The target was a nonstructural protein from Microviridae sp.

Target sequence: MLMQVFSILDVKTGAFGSPFFAFNVSVAQRNVAAAVRDGESMLSKFPGDFQLFQIGSFDDGSGLLEPMVPPLAVCNVASLREVVHAS

Starting minibinder sequence: SNFSEEVLEQIDLFAEFVRNVKVETLYKQFGGDPEAYAKAYVKQAFKDLSEEETEELIKVLLEILEKAEQ

Co-folded model of the target and the binder:
């Protein structure tokens, strides 16, 4: 199965956080939106300082990790506080 | 430019990103060439644009990169 790989950029430090997996961009956004609503992290307190990036893919059938070159900004995390499901 | 609102939002996102990182590190896998970086970024991020829109957006992103280097 091909998983997508993401990271959250902290624009105040200029540093990317630990990578994490999701099936696609929509699932990554939903997972980050949930983290924003959790209320205790810098992500929750200052979501405008963070950007979600797509950085690669991982195939769990082969173990192949492929970088996305260049990594792509998906959204500002602040936009995920009020993410509405599009059907 | 006559880009959609979605594309304009992505341009703003890109601009904030490049203002807050070490821009020269973005070019390492592109031989230090900001135009090569901008081309690759647009082609991966905006796969449904026309050729003309793609070229125009590359120029916009390149201007943002050049401004951030100053």
């Amino acid at each position: 199965m091909l998983m997508q790989v993401f990271s959250i950029l902290d624009v105040k430090t200029g540093a990317f956080g630990s990578p994490f997996f999701a099936f696609n961009v929509s699932v990554a956004q939903r997972n980050v939106a949930a983290a924003v609503r959790d209320g205790e992290s810098m992500l929750s307190k200052f979501p405008g300082d963070f950007q979600l990036f797509q950085i690669g893919s991982f195939d769990d059938g082969s173990g192949l990790l492929e970088p996305m070159v260049p990594p792509l900004a998906v959204c500002n995390v602040a936009s995920l506080r009020e993410v509405v499901h599009a059907s | 430019s006559n880009f959609s609102e979605e594309v304009l939002e992505q341009i703003d996102l890109f601009a904030e990103f490049v203002r807050n990182v070490k821009v020269e590190t973005l070019y390492k896998q592109f031989g230090g060439d900001p135009e090569a970086y901008a081309k690759a970024y647009v082609k991966q991020a905006f796969k449904d644009l026309s050729e003309e829109e793609t070229e125009e957006l590359i120029k916009v992103l390149l201007e943002i990169l050049e401004k951030a280097e100053q």

All structures and binding effects described here were computed rather than measured.

Once N20Q was introduced, the predicted interaction with the target weakened. N20, in the binder's first helix, had rested against target V11. Glutamine carries the same amide on a longer side chain, but the variant could not be placed reliably, leaving its contacts unknown. The starting sequence remained the working design.

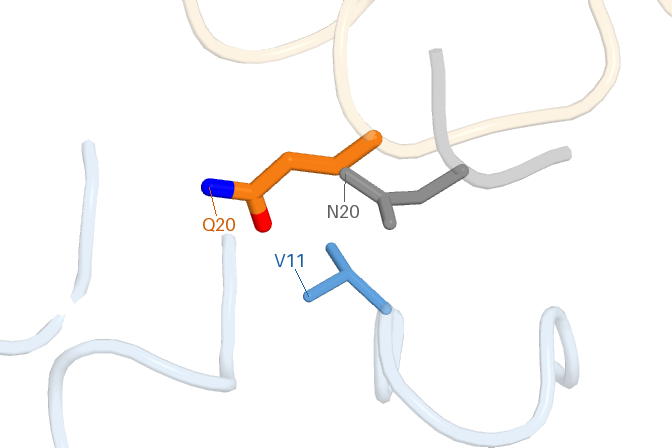
Binder mutation N20Q beside target V11, with the old side chain gray, the new one orange and the target blue. The close-ups each come from a single predicted structure, whose polar contacts are dashed; only those that persist from model to model count as bonds in the text.

The verdict on F17Y was essentially unchanged predicted binding. Binder F17, in helix 1, had touched L9, F16 and F53, a hydrophobic patch on the target's strands. Tyrosine added a hydroxyl and kept the two aromatic partners but lost L9. The mutation was not kept.

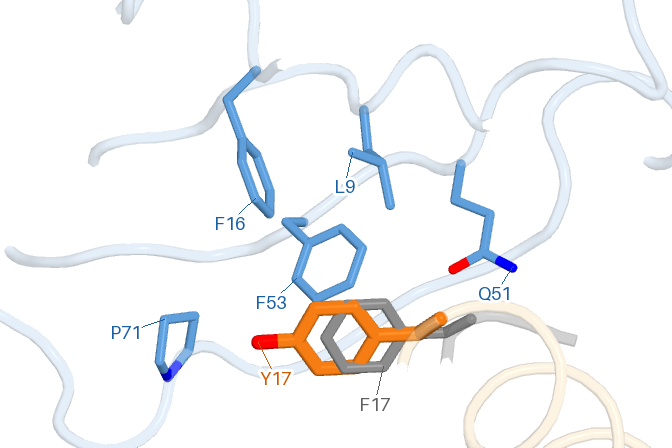
Binder mutation F17Y with target L9, F16, Q51, F53 and P71.

The binder bearing L13M/F17L/Q29P was predicted to outperform the working design, and replaced it. In helix 1, flexible M13 retained the backbone hydrogen bond to target Q51 and the packing against Q51, C75 and N76, while releasing A73. The smaller L17 kept target L9 and F53 but left F16, and loop residue P29 met target V69 as glutamine had. Elsewhere, binder Q10 moved its hydrogen bond from the backbone of target V74 to that of A73, binder Y41 lost its bond to A73, and binder V21 reached target G14. This variant alone could not apportion the credit.

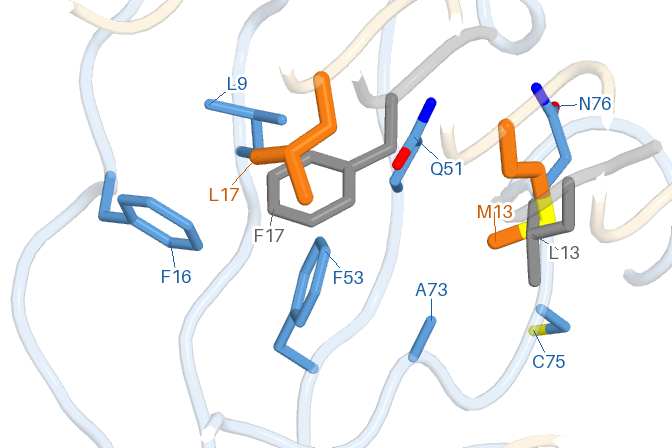
Binder mutations L13M/F17L with target L9, F16, Q51, F53, A73, C75 and N76.

Modelled binding by the M13T/Y37V/A40I variant trailed far behind that of the working design. Threonine shortened the side chain that had lain against target Q51, C75 and N76, while the other mutations put beta-branched residues into helix 3 opposite target P70. Lost reach or a less stable helix might have mattered, but no dependable complex emerged and no single mutation could be blamed.

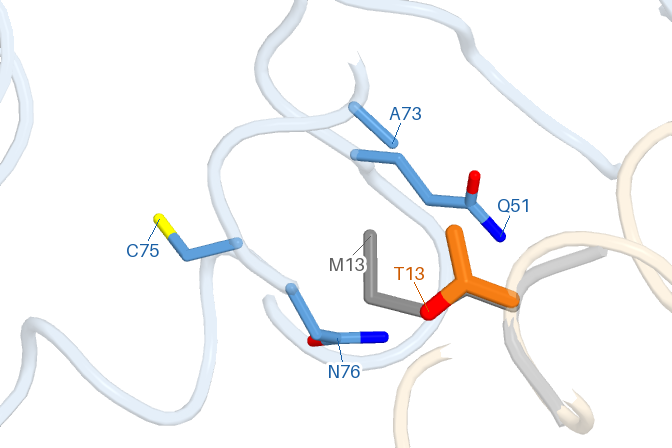
Binder mutation M13T, overlaid on the earlier design's pose, with target Q51, A73, C75 and N76.

A quick look at F30V suggested that it hurt predicted binding severely. Binder loop residue F30 had covered V69 and P70 in a target loop. The variant's placement was uncertain, but valine plausibly offered too little surface to replace the ring.

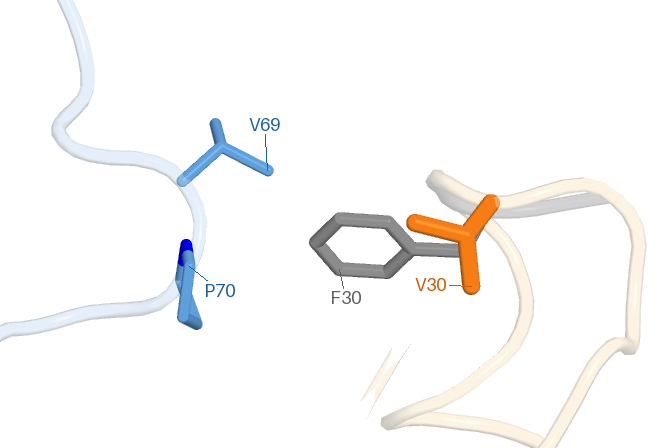
Binder mutation F30V, overlaid on the earlier design's pose, with target V69 and P70.

Once L17F restored the original phenylalanine, the computed interaction weakened. The ring regained target F16 alongside L9 and F53, while binder Q10 lost its hydrogen bond to the backbone of target A73. This reversion isolated position 17 and suggested that leucine fitted better here despite touching less of the target.

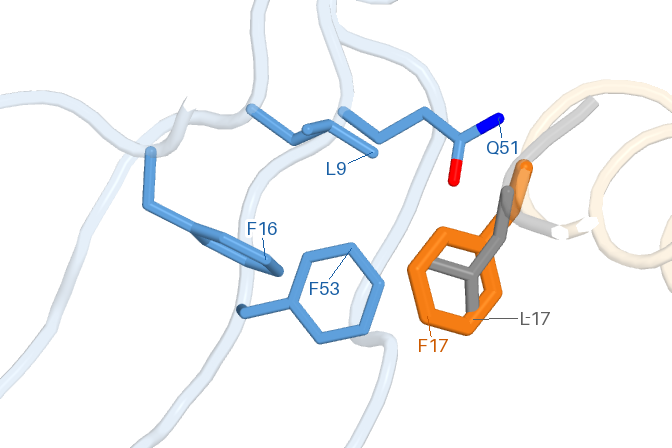
Binder mutation L17F with target L9, F16, Q51 and F53.

For V21L, the verdict was reduced predicted binding. Valine, in the loop after binder helix 1, had contacted target G14, and the longer leucine lay against both G14 and L9. However, binder E16 now sat near target D49, and repulsion between those negative charges may have outweighed the added packing.

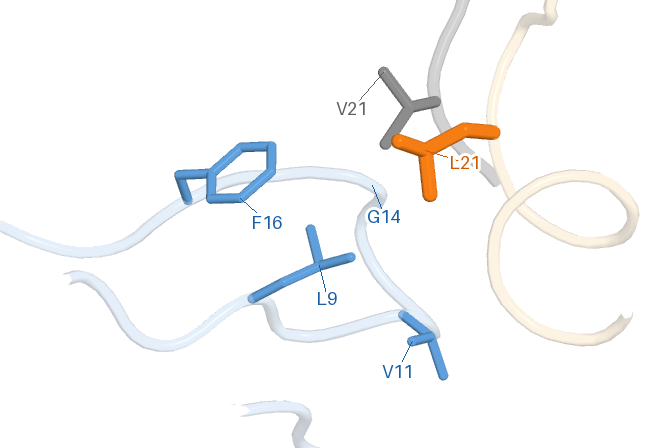
Binder mutation V21L with target L9, V11, G14 and F16.

The binder bearing N20L underperformed the working design by a wide margin in the predictions. Leucine might seem a natural partner for target V11, which asparagine had touched, yet it gave no trustworthy bound arrangement. Together with N20Q, this hinted that size or shape mattered at this position.

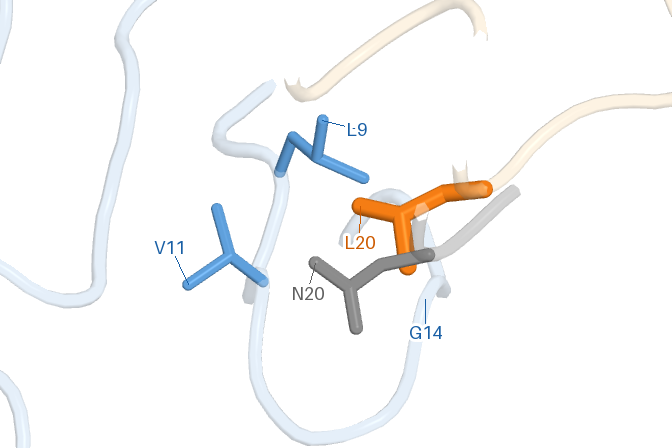
Binder mutation N20L with target L9, V11 and G14.

Predicted binding by the Q10N variant surpassed that of the working design, and the mutation was carried forward. Shortening this helix 1 amide removed its hydrogen bond to the backbone of target A73, leaving only a glancing contact. The contacts did not explain the gain.

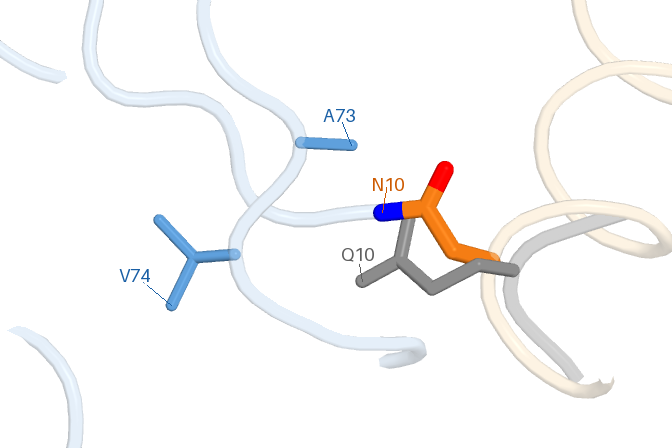
Binder mutation Q10N with target A73 and V74.

On a quick pass, L17Y seemed to hurt modelled binding greatly. Tyrosine kept leucine's partners, target L9 and F53, and added F16, but binder V21 lost its hold on target L9 and G14. The bulky ring may have displaced that neighbor. Its earlier neutral result had been against phenylalanine, another large ring.

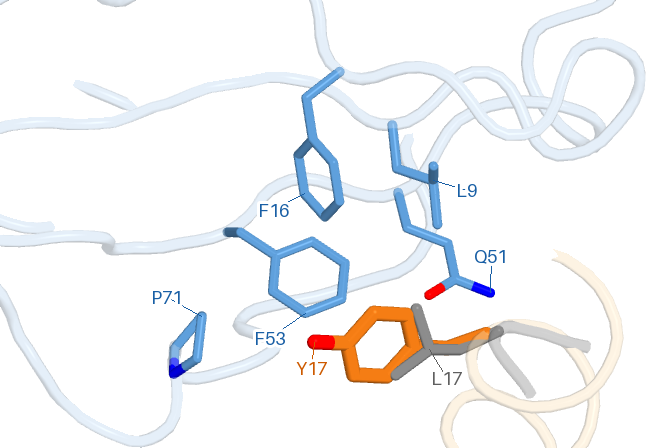
Binder mutation L17Y with target L9, F16, Q51, F53 and P71.

With F30L introduced, the predicted interaction weakened sharply, and the binder could not be positioned with confidence. Leucine, like valine, preserved hydrophobicity, so the broad, flat face of binder F30 was probably what suited target V69 and P70.

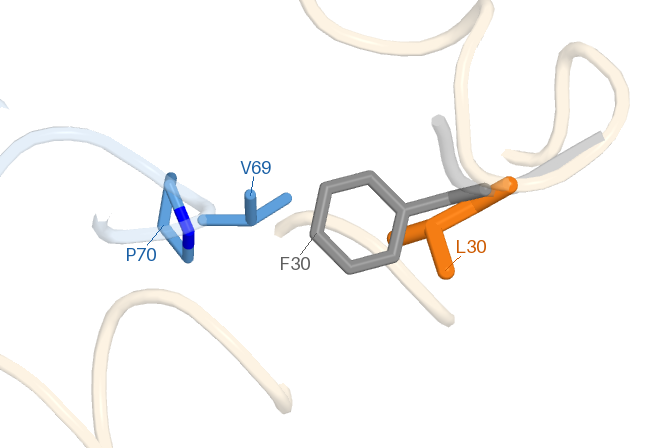
Binder mutation F30L, overlaid on the earlier design's pose, with target V69 and P70.

The verdict on Y41I was greatly reduced computed binding. Y41, in binder helix 3, had leaned on target P70, whereas isoleucine's contacts could not be established. Aromatic rings often stack well against proline, and a branched aliphatic side chain may have been unable to reproduce that fit.

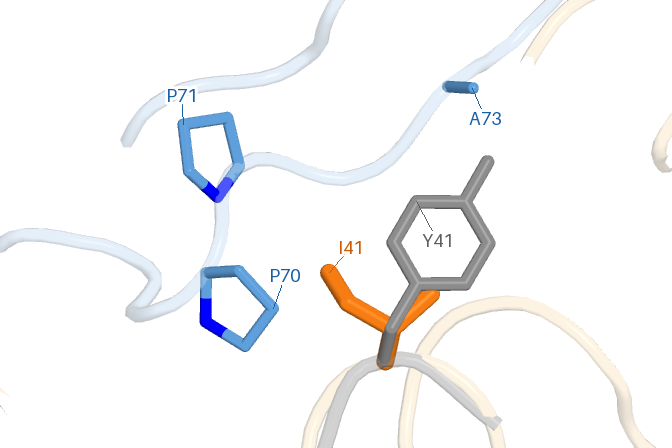
Binder mutation Y41I, overlaid on the earlier design's pose, with target P70, P71 and A73.

The binder bearing N20V outperformed the working design in the predictions and took its place. Valine kept the contact with target V11 and added G14, while binder V21 eased away from target L9 and G14. Given the glutamine and leucine results, this site seemed to favor a compact hydrophobic residue, able to sit close where the target's glycine has no side chain.

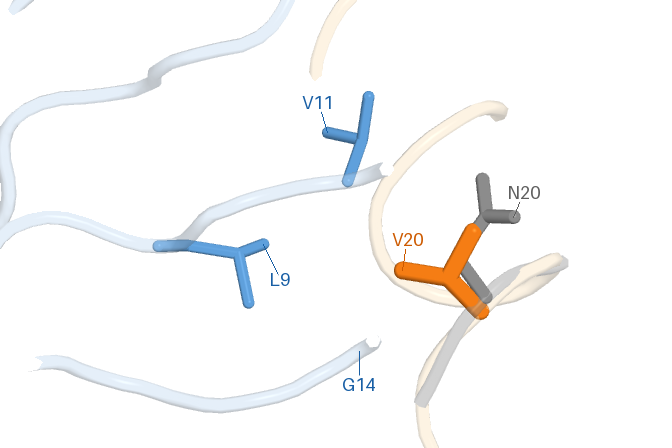
Binder mutation N20V with target L9, V11 and G14.

Computed binding by the L17Y/V21T/Y37M variant fell far short of the working design's. Binder Y17 added target F16 and P71, polar T21 made no lasting contact where valine had grazed the target, and binder M37 still met target P70. Binder N10 and M13 gained contacts with target A73, and binder V20 with target L9. Against that, M13 lost its backbone hydrogen bond to target Q51, and binder Q44 stopped packing against target M68 and P70, suggesting an unfavorable shift across the interface.

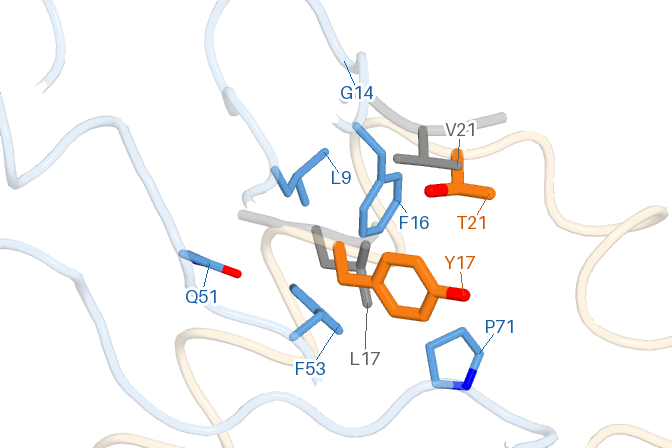
Binder mutations L17Y/V21T with target L9, G14, F16, Q51, F53 and P71.

At a glance, E16N/L17Y/Y37M appeared to hurt predicted binding. In helix 1, binder E16 had only brushed target V11 and Q51, whereas neutral asparagine hydrogen-bonded to Q51. Binder Y17 again added target F16 and P71, M37 kept target P70, and the gains at binder N10, M13 and V20 recurred. Binder Q44, though, lost its packing against target M68, P70 and L72, a loss the new bonds apparently did not offset.

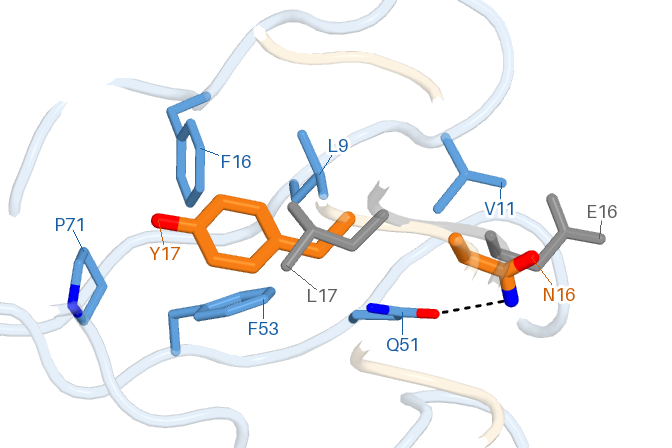
Binder mutations E16N/L17Y with target L9, V11, F16, Q51, F53 and P71.

Once F14W/L17Y/Q44R was introduced, the modelled interaction became much weaker. Binder position 14 made no consistent target contact with either ring, and Y17 added target F16. In helix 3, R44 gained a hydrogen bond to the backbone of target V69 and kept the one to P70, but no longer packed against that proline. Binder N10 and M13 also reached target A73, and Y41 reached target L72. Since L17Y alone had been costly, the other mutations could not be judged separately.

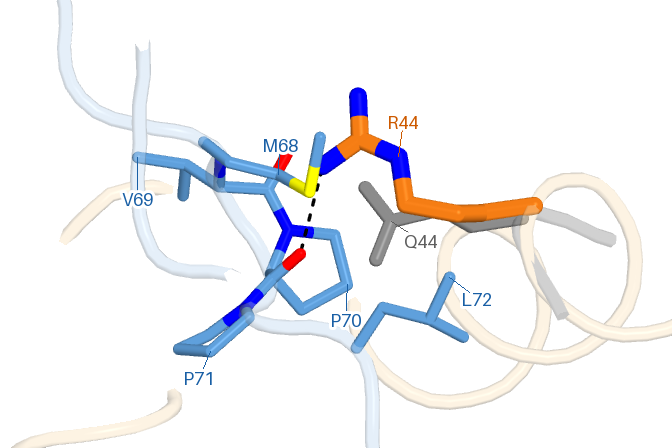
Binder mutation Q44R with target M68, V69, P70, P71 and L72.

For L17Y/V21T/L26I, the verdict was much reduced predicted binding. Binder position 26, in helix 2, had no stable target contact before or after, and T21 gave up valine's light touch. Binder Y17 added target F16 and V20 added target L9, but binder Y41 came off target P70, possibly sacrificing a valuable pairing of ring and proline.

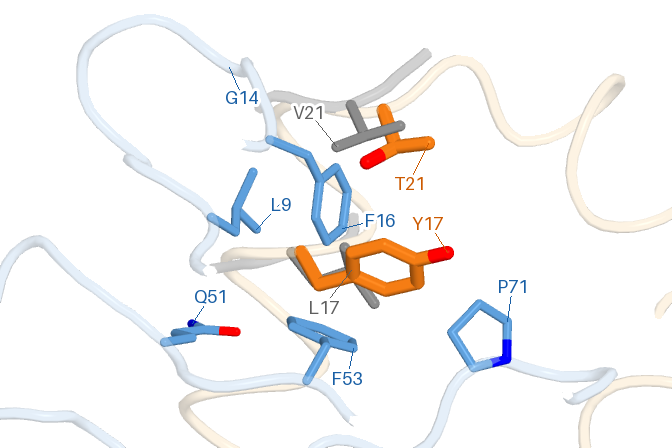
Binder mutations L17Y/V21T beside target L9, G14, F16, Q51, F53 and P71.

The binder bearing L17Y/L26I/Y37M was predicted to underperform the working design badly. Binder Y17 added target F16, I26 found no regular target partner, and M37 kept target P70. Binder V20 gained target L9 and M13 gained target A73, but M13 lost its backbone hydrogen bond to target Q51, and binder Q44 left target L72. Tyrosine at position 17 was again the likeliest cause, though this variant did not isolate it.

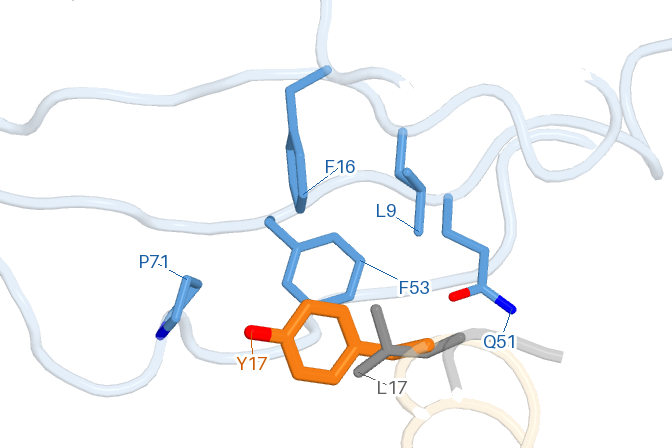
Binder mutation L17Y beside target L9, F16, Q51, F53 and P71.

The best design overall carried Q10N/L13M/F17L/N20V/Q29P. It was predicted to bind far better than the starting design, with a confidently modelled interface.

Final sequence: SNFSEEVLENIDMFAELVRVVKVETLYKPFGGDPEAYAKAYVKQAFKDLSEEETEELIKVLLEILEKAEQ

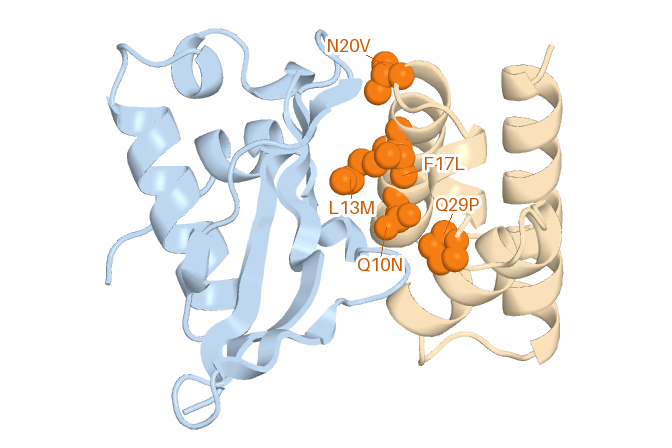
The whole final complex, with the target pale blue, the binder pale orange and the side chains that differ from the start as orange spheres.

Against this target's strands, the predictions favored nonaromatic hydrophobic side chains on binder helix 1: leucine at 17 for target L9 and F53, and compact valine at 20 for target V11 and G14. Binder M13 lay along target Q51, C75 and N76 with a backbone hydrogen bond to Q51, although its own benefit was never isolated. At binder position 10, the shorter amide was preferred.

Against the target's loop, the predictions favored aromatic rings, with binder F30 over target V69 and P70 and binder Y41 on P70. Binder P29 on target V69, Y37 on target P70, and Q44, which touched target M68, P70 and L72 and hydrogen-bonded to the P70 backbone, completed this surface, though none was tested alone. The predictions argued against rings at binder position 17, glutamine or leucine at 20, leucine at 21, and smaller aliphatic residues at 30 or 41. They tended to favor side chains of suitable size and shape over those that simply added contacts.